Substitutions in a nanobody against an acyl-CoA thioesterase

The target is an acyl-CoA thioesterase from Chloroflexota.

Target sequence: MAKKDFRFHFRLRVRWPECDAQGIAFNGVYLTWAEVAYSEYCRHLGFRLYKAAELNAFDTVTVKITIEYKAPAFVDEMMEIFVRNVQMGNSSLTLEFELYRQDQEELIASIQGIYATYDNQLRKTYPVPNEVRKLFTHFERTGEVLVFPELAGIEWDKIAS

Starting nanobody: EVQLQESGGGLVQAGGSLRLSCAASGSISDMLRMGWYRQAPGKQREVVAVINVFGVTIYVDSVKGRFTISRDNAKNTVYLQMNSLKPEDTAVYYCNVLFKSNLGEGEWGKGTLVTVSS

A model of the two together, with the target as the first chain:
């Protein structure tokens, strides 16, 4: 099953302002859902994406999003959004997102996102830090979440206590 | 309160080298992003090099291959090794350090003058 290829998912309700007059989610909203899913994936890995950017530990820009629409999503439906990291480049990472109705096997949409590690002041990409690479790839391989306090802004001594 | 003190500036002939240091003192927390910036007369301050908490370094193109940023966490110091200096490198050099306890724009040093003569 496609769902069994993923270690992580979360649930998201389709909301009224996200839909057209027929109660069908507007196609552009899937971009917002991908961003939410990326953020939730990072939270599962022990850090908040936007806090890590504020700490200058890890920040990305979106390079490419590919969306395949398979079936409509309707207002007030609960979606299950599955997320995995499928590739780590030198200065980039690729995430796959699969969207299902809650407790159903019908694929609603598939999304691939390519993100580059980026410094806003120099306006340049940079190599994915080894710690970040290990965090993502180790989780996908084993299901274990490694702890890197630098991403969360947590001092090591506070973790040990 | 945290204070940053740059040192190592001065007058040097083109082709020469200098090493800048920026030492942090006071109530120091973990240093997150550290950078060197420079401001030539009549110009805006520009970023020269940065190093992040994981040791990843990034340089502006005009200094890549000639300048090296590094840090010594035990001494709470960030360095800029400047080789093959050119007259265009003449500027006041500032360090900026973002501390975990004081997020935002970070703390700025007072600057050190580097003059490269031809």
């Amino acid at each position: 099953m496609a769902k069994k290829d993923f270690r992580f998912h979360f649930r998201l309700r389709v909301r009224w302002p996200e839909c057209d007059a027929q109660g069908i989610a507007f196609n552009g909203v899937y971009l917002t859902w991908a961003e939410v899913a990326y953020s939730e994936y990072c939270r599962h890995l022990g850090f908040r994406l936007y806090k890590a950017a504020e700490l200058n530990a890890f920040d990305t820009v979106t390079v490419k999003i590919t969306i395949e629409y398979k079936a409509p999503a309707f207002v007030d439906e609960m979606m299950e959004i599955f997320v995995r990291n499928v590739q780590m480049g030198n200065s980039s990472l690729t995430l796959e997102f699969e969207l299902y109705r809650q407790d159903q096997e019908e694929l609603i949409a598939s999304i691939q996102g390519i993100y580059a590690t980026y410094d806003n002041q120099l306006r340049k990409t940079y190599p994915v830090p080894n710690e970040v690479r290990k965090l993502f790839t180790h989780f996908e391989r084993t299901g274990e979440v490694l702890v890197f306090p630098e991403l969360a802004g947590i001092e090591w001594d506070k973790i040990a206590s | 309160e945290v204070q940053l003190q740059e040192s190592g500036g001065g007058l040097v002939q083109a082709g020469g080298s200098l090493r800048l240091s920026c030492a942090a003192s006071g109530s120091i927390s973990d240093m997150l992003r550290m950078g060197w910036y420079r401001q030539a007369p009549g110009k805006q301050r520009e970023v020269v090099a940065v190093i992040n908490v994981f040791g990843v370094t990034i340089y502006v193109d005009s200094v890549k291959g000639r300048f090296t940023i590094s840090r010594d966490n035990a001494k709470n110091t960030v360095y800029l090794q400047m080789n093959s200096l050119k007259p265009e490198d003449t500027a006041v050099y500032y360090c900026n350090v973002l501390f975990k306890s004081n997020l935002g724009e970070g703390e700025w040093g007072k600057g050190t003058l580097v003059t490269v003569s031809s």

Every structure and outcome here is a computed prediction, not a laboratory measurement.

Q: Does R33S/K100T leave predicted binding to the target increased, decreased or unchanged?

A: Greatly decreased. In the starting binder, Arg33 of CDR1 forms a salt bridge with target Asp119, hydrogen-bonds to Gln121 and rests against Asn56. Binder Lys100, in CDR3, hydrogen-bonds to the backbone of target Gly153. Serine and threonine are uncharged and probably too short to replace these links, and the variant has no reliable pose. Either substitution could be responsible. The starting design remains the current lead.

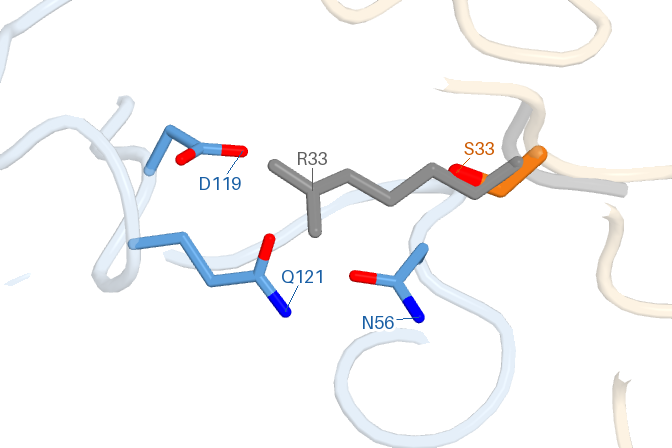
R33S is overlaid on the earlier pose near target Asn56, Asp119 and Gln121, with the old side chain gray, the new one orange and target residues blue. These views use one predicted model apiece and draw its polar contacts as dashes; the discussion ignores those that don't recur across predictions.

Q: Is predicted binding enhanced by N52D?

A: No, it is sharply diminished. Binder Asn52, in CDR2, only grazes target Asn56 and Ala57, yet with aspartate there the binder cannot be placed with confidence. The two side chains are similar in size, so the likely trouble is the new negative charge or the lost hydrogen-bond donor.

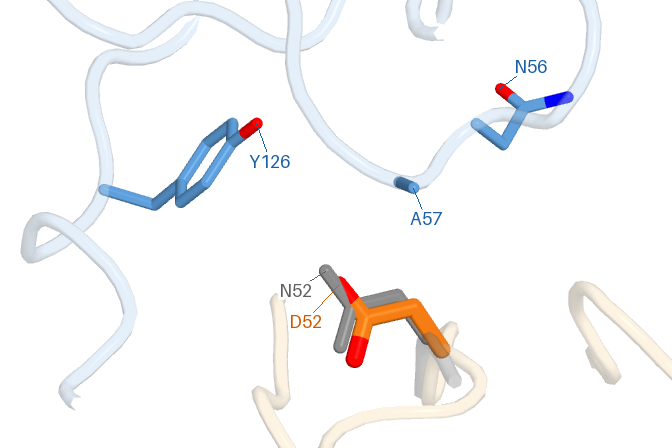
N52D is laid onto the earlier pose beside target Asn56, Ala57 and Tyr126.

Q: Should F54Y/I58D be expected to gain binding?

A: No, it is predicted to lose a great deal. Both positions lie in CDR2. Binder Phe54 nestles among target Ala57, Pro129, Glu131, Glu150 and Leu151, while binder Ile58 lies against target Asp119, Leu122, Lys124 and Tyr126. The step adds a hydroxyl to one nonpolar contact and a charge to the other. Either could be costly to bury, and no convincing complex emerges.

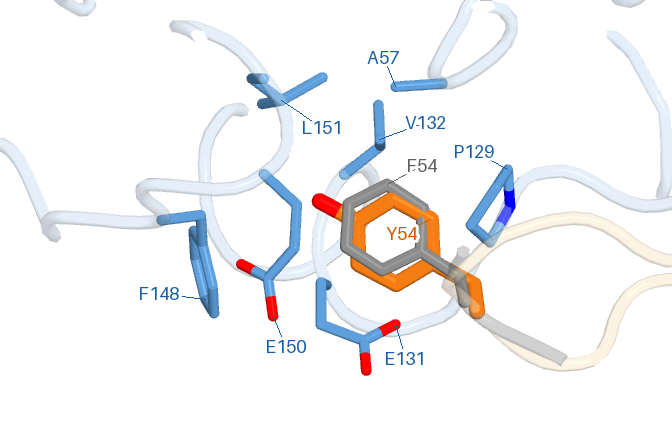
F54Y is superimposed on the earlier pose among target Ala57, Pro129, Glu131, Glu150 and Leu151.

Q: Does I58H weaken modelled binding?

A: Yes, severely. The packing of binder Ile58 against target Leu122, Tyr126 and their neighbours gives way to an uncertain pose. Because this substitution comes alone, it shows that position 58 matters. A flat, polar imidazole seems a poor replacement for a branched hydrocarbon here.

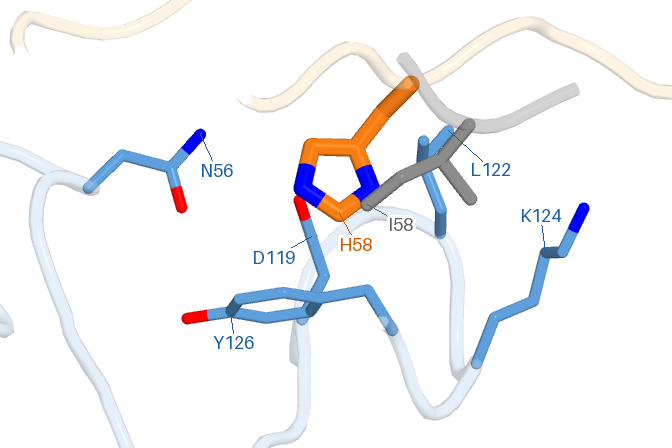
I58H is shown with target Asp119, Leu122, Lys124 and Tyr126.

Q: How would you classify the predicted effect of I58Y on binding: an increase, a decrease or no change?

A: A large decrease, with no dependable placement of the binder. Tyrosine offers plenty of surface for packing, but its rigid ring may not fit where isoleucine sits against target Leu122 and Tyr126. Together with histidine, it suggests that shape matters at this site.

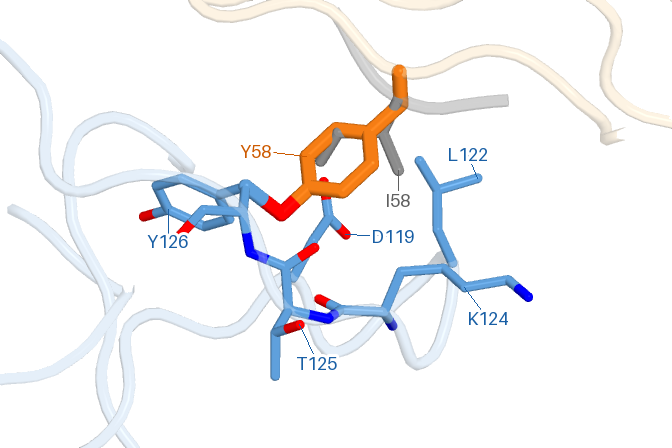
I58Y appears beside target Asp119, Leu122, Lys124 and Tyr126.

Q: Does the F54V/L98H variant have enhanced binding in the prediction?

A: No, much diminished, and its pose is unresolved. Valine probably cannot span the patch around target Pro129 and Leu151 that binder Phe54 covers. Binder Leu98, in CDR3, only brushes target Glu54 and Leu55, but light contact is no guarantee of tolerance, so histidine may share the blame.

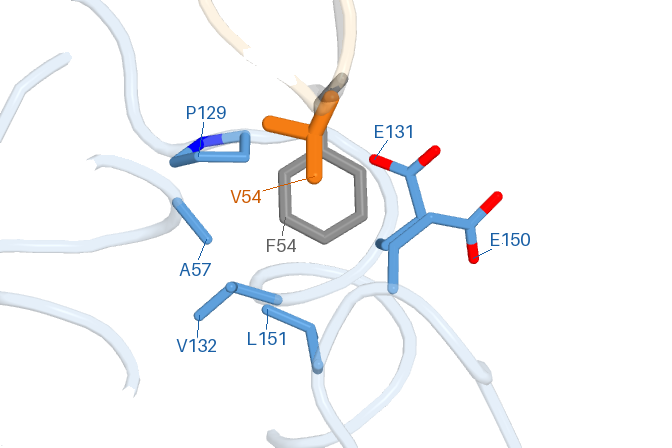
F54V is drawn among target Ala57, Pro129, Glu131, Glu150 and Leu151.

Q: Should R33Y/F54L count as a predicted gain-of-binding variant?

A: No, it loses heavily. Tyrosine cannot reproduce the salt bridge from binder Arg33 to target Asp119. Leucine keeps binder position 54 hydrophobic but gives up the broad ring that meets target Pro129 and Leu151. With no trustworthy pose and both changes made together, their effects cannot be separated.

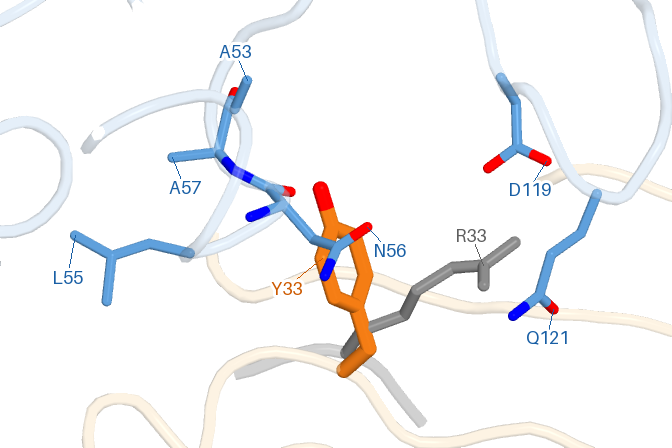
R33Y is overlaid on the earlier pose near target Asn56, Asp119 and Gln121.

Q: Is V56D/L98H expected to weaken binding?

A: Yes, by a wide margin. Binder Val56, in CDR2, sits against the rings of target Tyr126 and Pro129, where a carboxylate would plausibly shed water with little in return. Histidine again replaces the lightly engaged binder Leu98, so the uncertain pose cannot be pinned on aspartate alone.

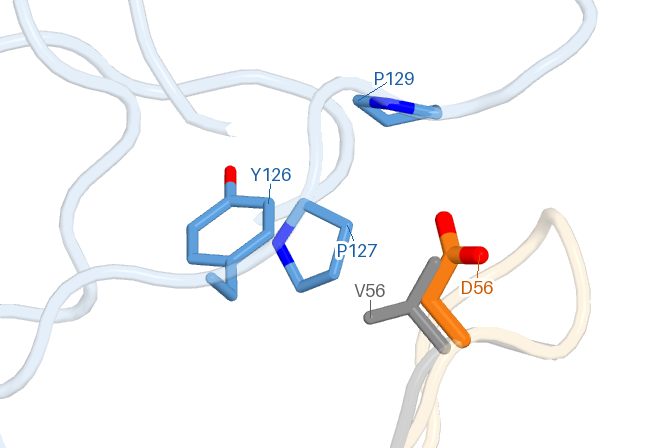
V56D is shown next to target Tyr126, Pro127 and Pro129.

Q: With L32M, is computed binding increased, decreased or unchanged?

A: Increased, and this variant becomes the current lead. Binder residue 32, in CDR1, leans on target Leu55 both as leucine and as methionine, so the contacts do not explain the gain. The longer, more flexible methionine may simply settle better against that nonpolar surface.

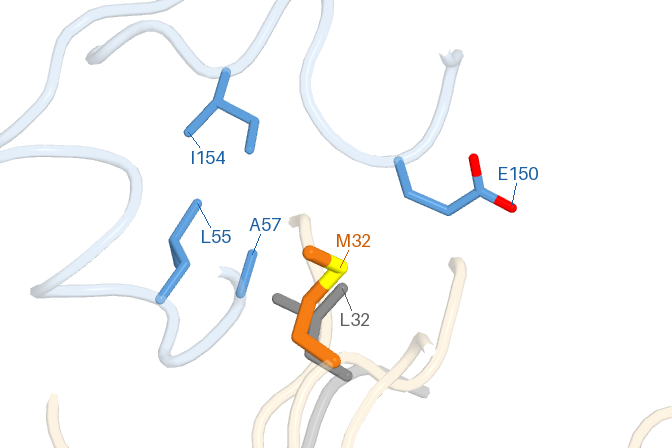
L32M appears with target Leu55, Ala57, Glu150 and Ile154.

Q: Is predicted binding enhanced when R33Y alone is added to the current lead?

A: No, it is greatly diminished, and the binder finds no clear position. This step isolates the replacement of binder Arg33, which links to target Asp119 and Gln121. The site appears to prefer a long, positively charged hydrogen-bond donor to a neutral ring, a reading that also fits the earlier serine variant.

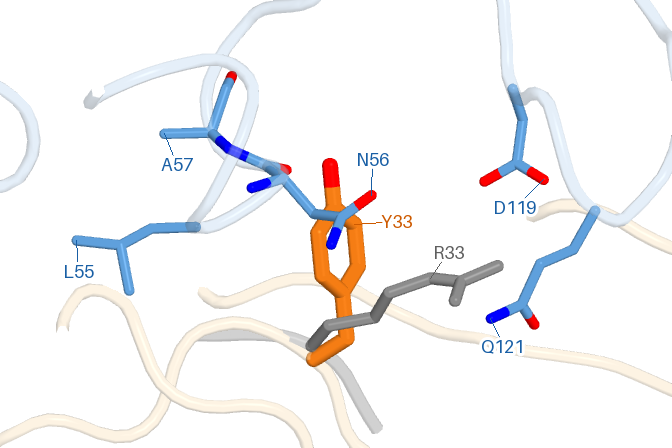
R33Y is laid onto the earlier pose beside target Leu55, Asn56, Ala57, Asp119 and Gln121.

Q: Should F54Y by itself be considered a gain in modelled binding?

A: No, it is a large loss. Binder Phe54 fits against target Ala57, Pro129, Glu131, Glu150 and Leu151, and one added hydroxyl is enough to leave the pose in doubt. The pocket may lack either the room or a well-placed partner for that group.

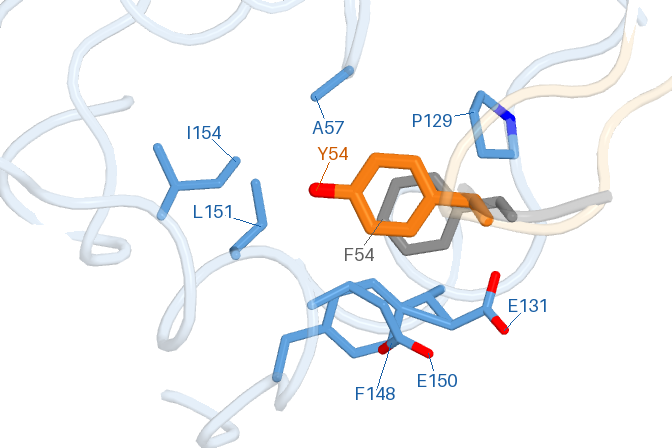
F54Y is drawn among target Pro129, Glu131, Phe148, Glu150 and Leu151.

Q: Does F54N/L98I weaken predicted binding?

A: Yes, drastically, and no credible pose remains. Small, polar asparagine replaces the binder ring that lies on target Pro129 and Leu151, while isoleucine shifts the branching of binder Leu98, which now rests on target Leu55. Losing the ring looks the harsher change, though this step does not isolate it.

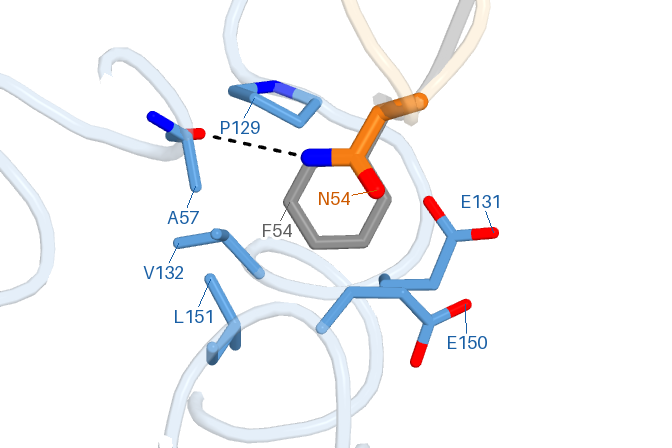
F54N is shown with target Ala57, Pro129, Glu131, Glu150 and Leu151.

Q: Where does R33S/I58K fall: predicted binding increased, decreased or unchanged?

A: Steeply decreased, with the binder's placement uncertain. Serine removes the charge that binder Arg33 pairs with target Asp119. Lysine at binder position 58 might seem able to reach that aspartate, but it also brings a charge toward target Leu122 and the positive Lys124. Both substitutions could contribute.

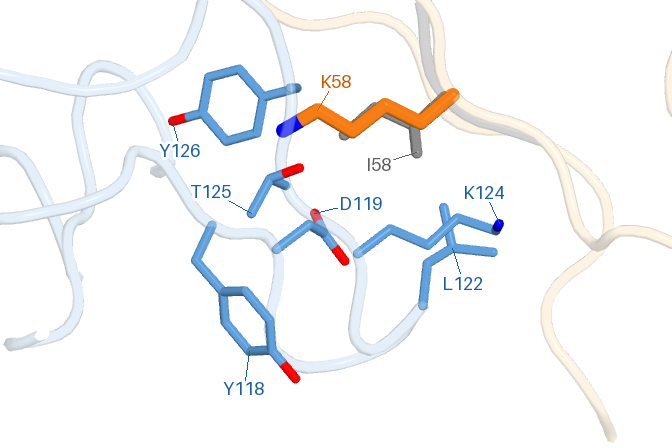
I58K is superimposed on the earlier pose near target Asp119, Leu122, Lys124 and Tyr126.

Q: Is computed binding enhanced by L98P/L103V?

A: No, it is strongly diminished. In CDR3, binder Leu98 contacts target Leu55, and binder Leu103 just skims target Glu54. The variant yields no reliable complex. Proline at 98 removes a backbone hydrogen-bond donor and may distort the base of the loop, although an effect of the valine cannot be excluded.

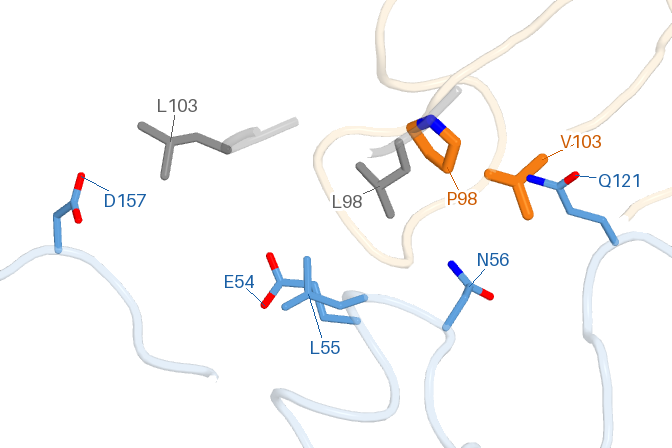
L98P/L103V is overlaid on the earlier pose near target Glu54, Leu55 and Asn56.

Q: Should I58V/L103P be considered a gain-of-binding variant in the prediction?

A: Yes, it gains, and both substitutions join L32M in the current lead. Binder Val58 keeps isoleucine's contacts with target Leu122, Lys124 and Tyr126, dropping the one with Asp119. Binder Pro103 lies against target Glu54 and Leu55, where leucine hardly reached Glu54. Valine preserves the compact, branched character that position 58 seems to need, and proline may steady CDR3, but neither can claim the credit alone.

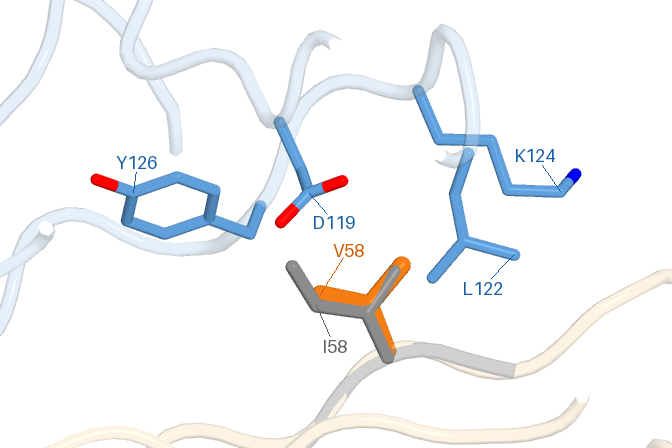
I58V appears beside target Asp119, Leu122, Lys124 and Tyr126.

Q: Does N52K/V53L weaken predicted binding?

A: No, it strengthens it, and both substitutions are carried forward. Binder Lys52 keeps asparagine's hydrogen bond to the backbone of target Asn56, lies along Ala57 and Tyr126, and adds salt bridges to Asp59 and Asp119. That acidic patch may explain why aspartate at 52 fares so badly. Binder Leu53 still touches target Ala57 and gains a backbone-to-backbone hydrogen bond with it, while losing valine's contact with Glu150.

Other binder residues adjust. Arg33 gives up its salt bridge to target Asp119 and its packing against Gln121, and now meets Ala57. Binder Val60 replaces Val50 against target Leu122, and binder Lys100 gains a hydrogen bond to the backbone of target Glu150. The new salt bridges are an attractive explanation, but the improvement belongs to the pair.

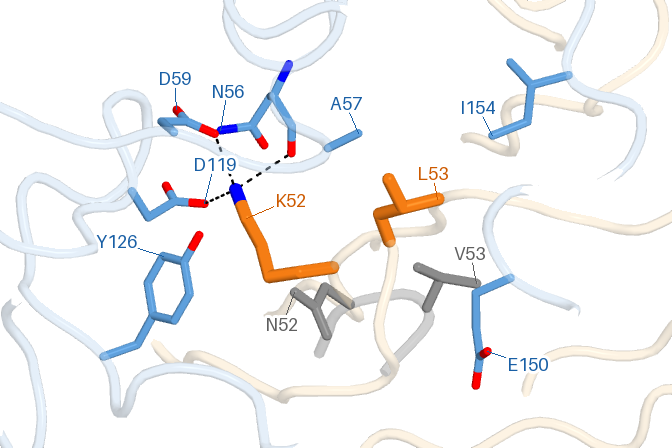
N52K/V53L is shown with target Asn56, Ala57, Asp59, Asp119, Tyr126 and Glu150.

The best design overall is L32M/N52K/V53L/I58V/L103P. It is predicted to bind far better than the start, and its interface is modelled with confidence.

Final sequence: EVQLQESGGGLVQAGGSLRLSCAASGSISDMMRMGWYRQAPGKQREVVAVIKLFGVTVYVDSVKGRFTISRDNAKNTVYLQMNSLKPEDTAVYYCNVLFKSNPGEGEWGKGTLVTVSS

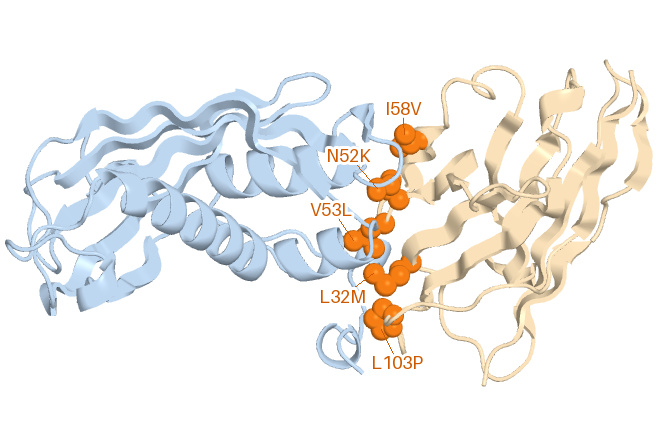
The whole final complex has the target in pale blue, the binder in pale orange and the side chains that differ from the start as orange spheres.

So what does this target want from a binder? The predictions favor closely fitted nonpolar side chains in CDR2: Phe54 against target Pro129, Val132 and Leu151, Val56 against target Tyr126 and Pro129, and valine or isoleucine at 58 against target Leu122 and Tyr126. Beside these they favor long, positive side chains, with binder Lys52 pairing with target Asp59 and Asp119, and binder Arg33 hydrogen-bonding to target Asn56 and Gln121.

Around that core, binder Met32, Leu98 and Pro103 cover target Leu55, and binder Lys100 hydrogen-bonds to the target backbone at Pro149, Glu150 and Ala152. The binder's framework contributes too, through Tyr37 to target Gln121 and Asp61 to target Lys124, though neither position is varied.

The predictions disfavor aspartate at binder position 52, tyrosine at 33 or 54, and histidine or tyrosine at 58, each of which is damaging alone. Smaller residues at 54, serine at 33, threonine at 100, aspartate at 56, a charge at 58 and replacements for Leu98 also look best avoided, with the caution that they appear only in paired substitutions.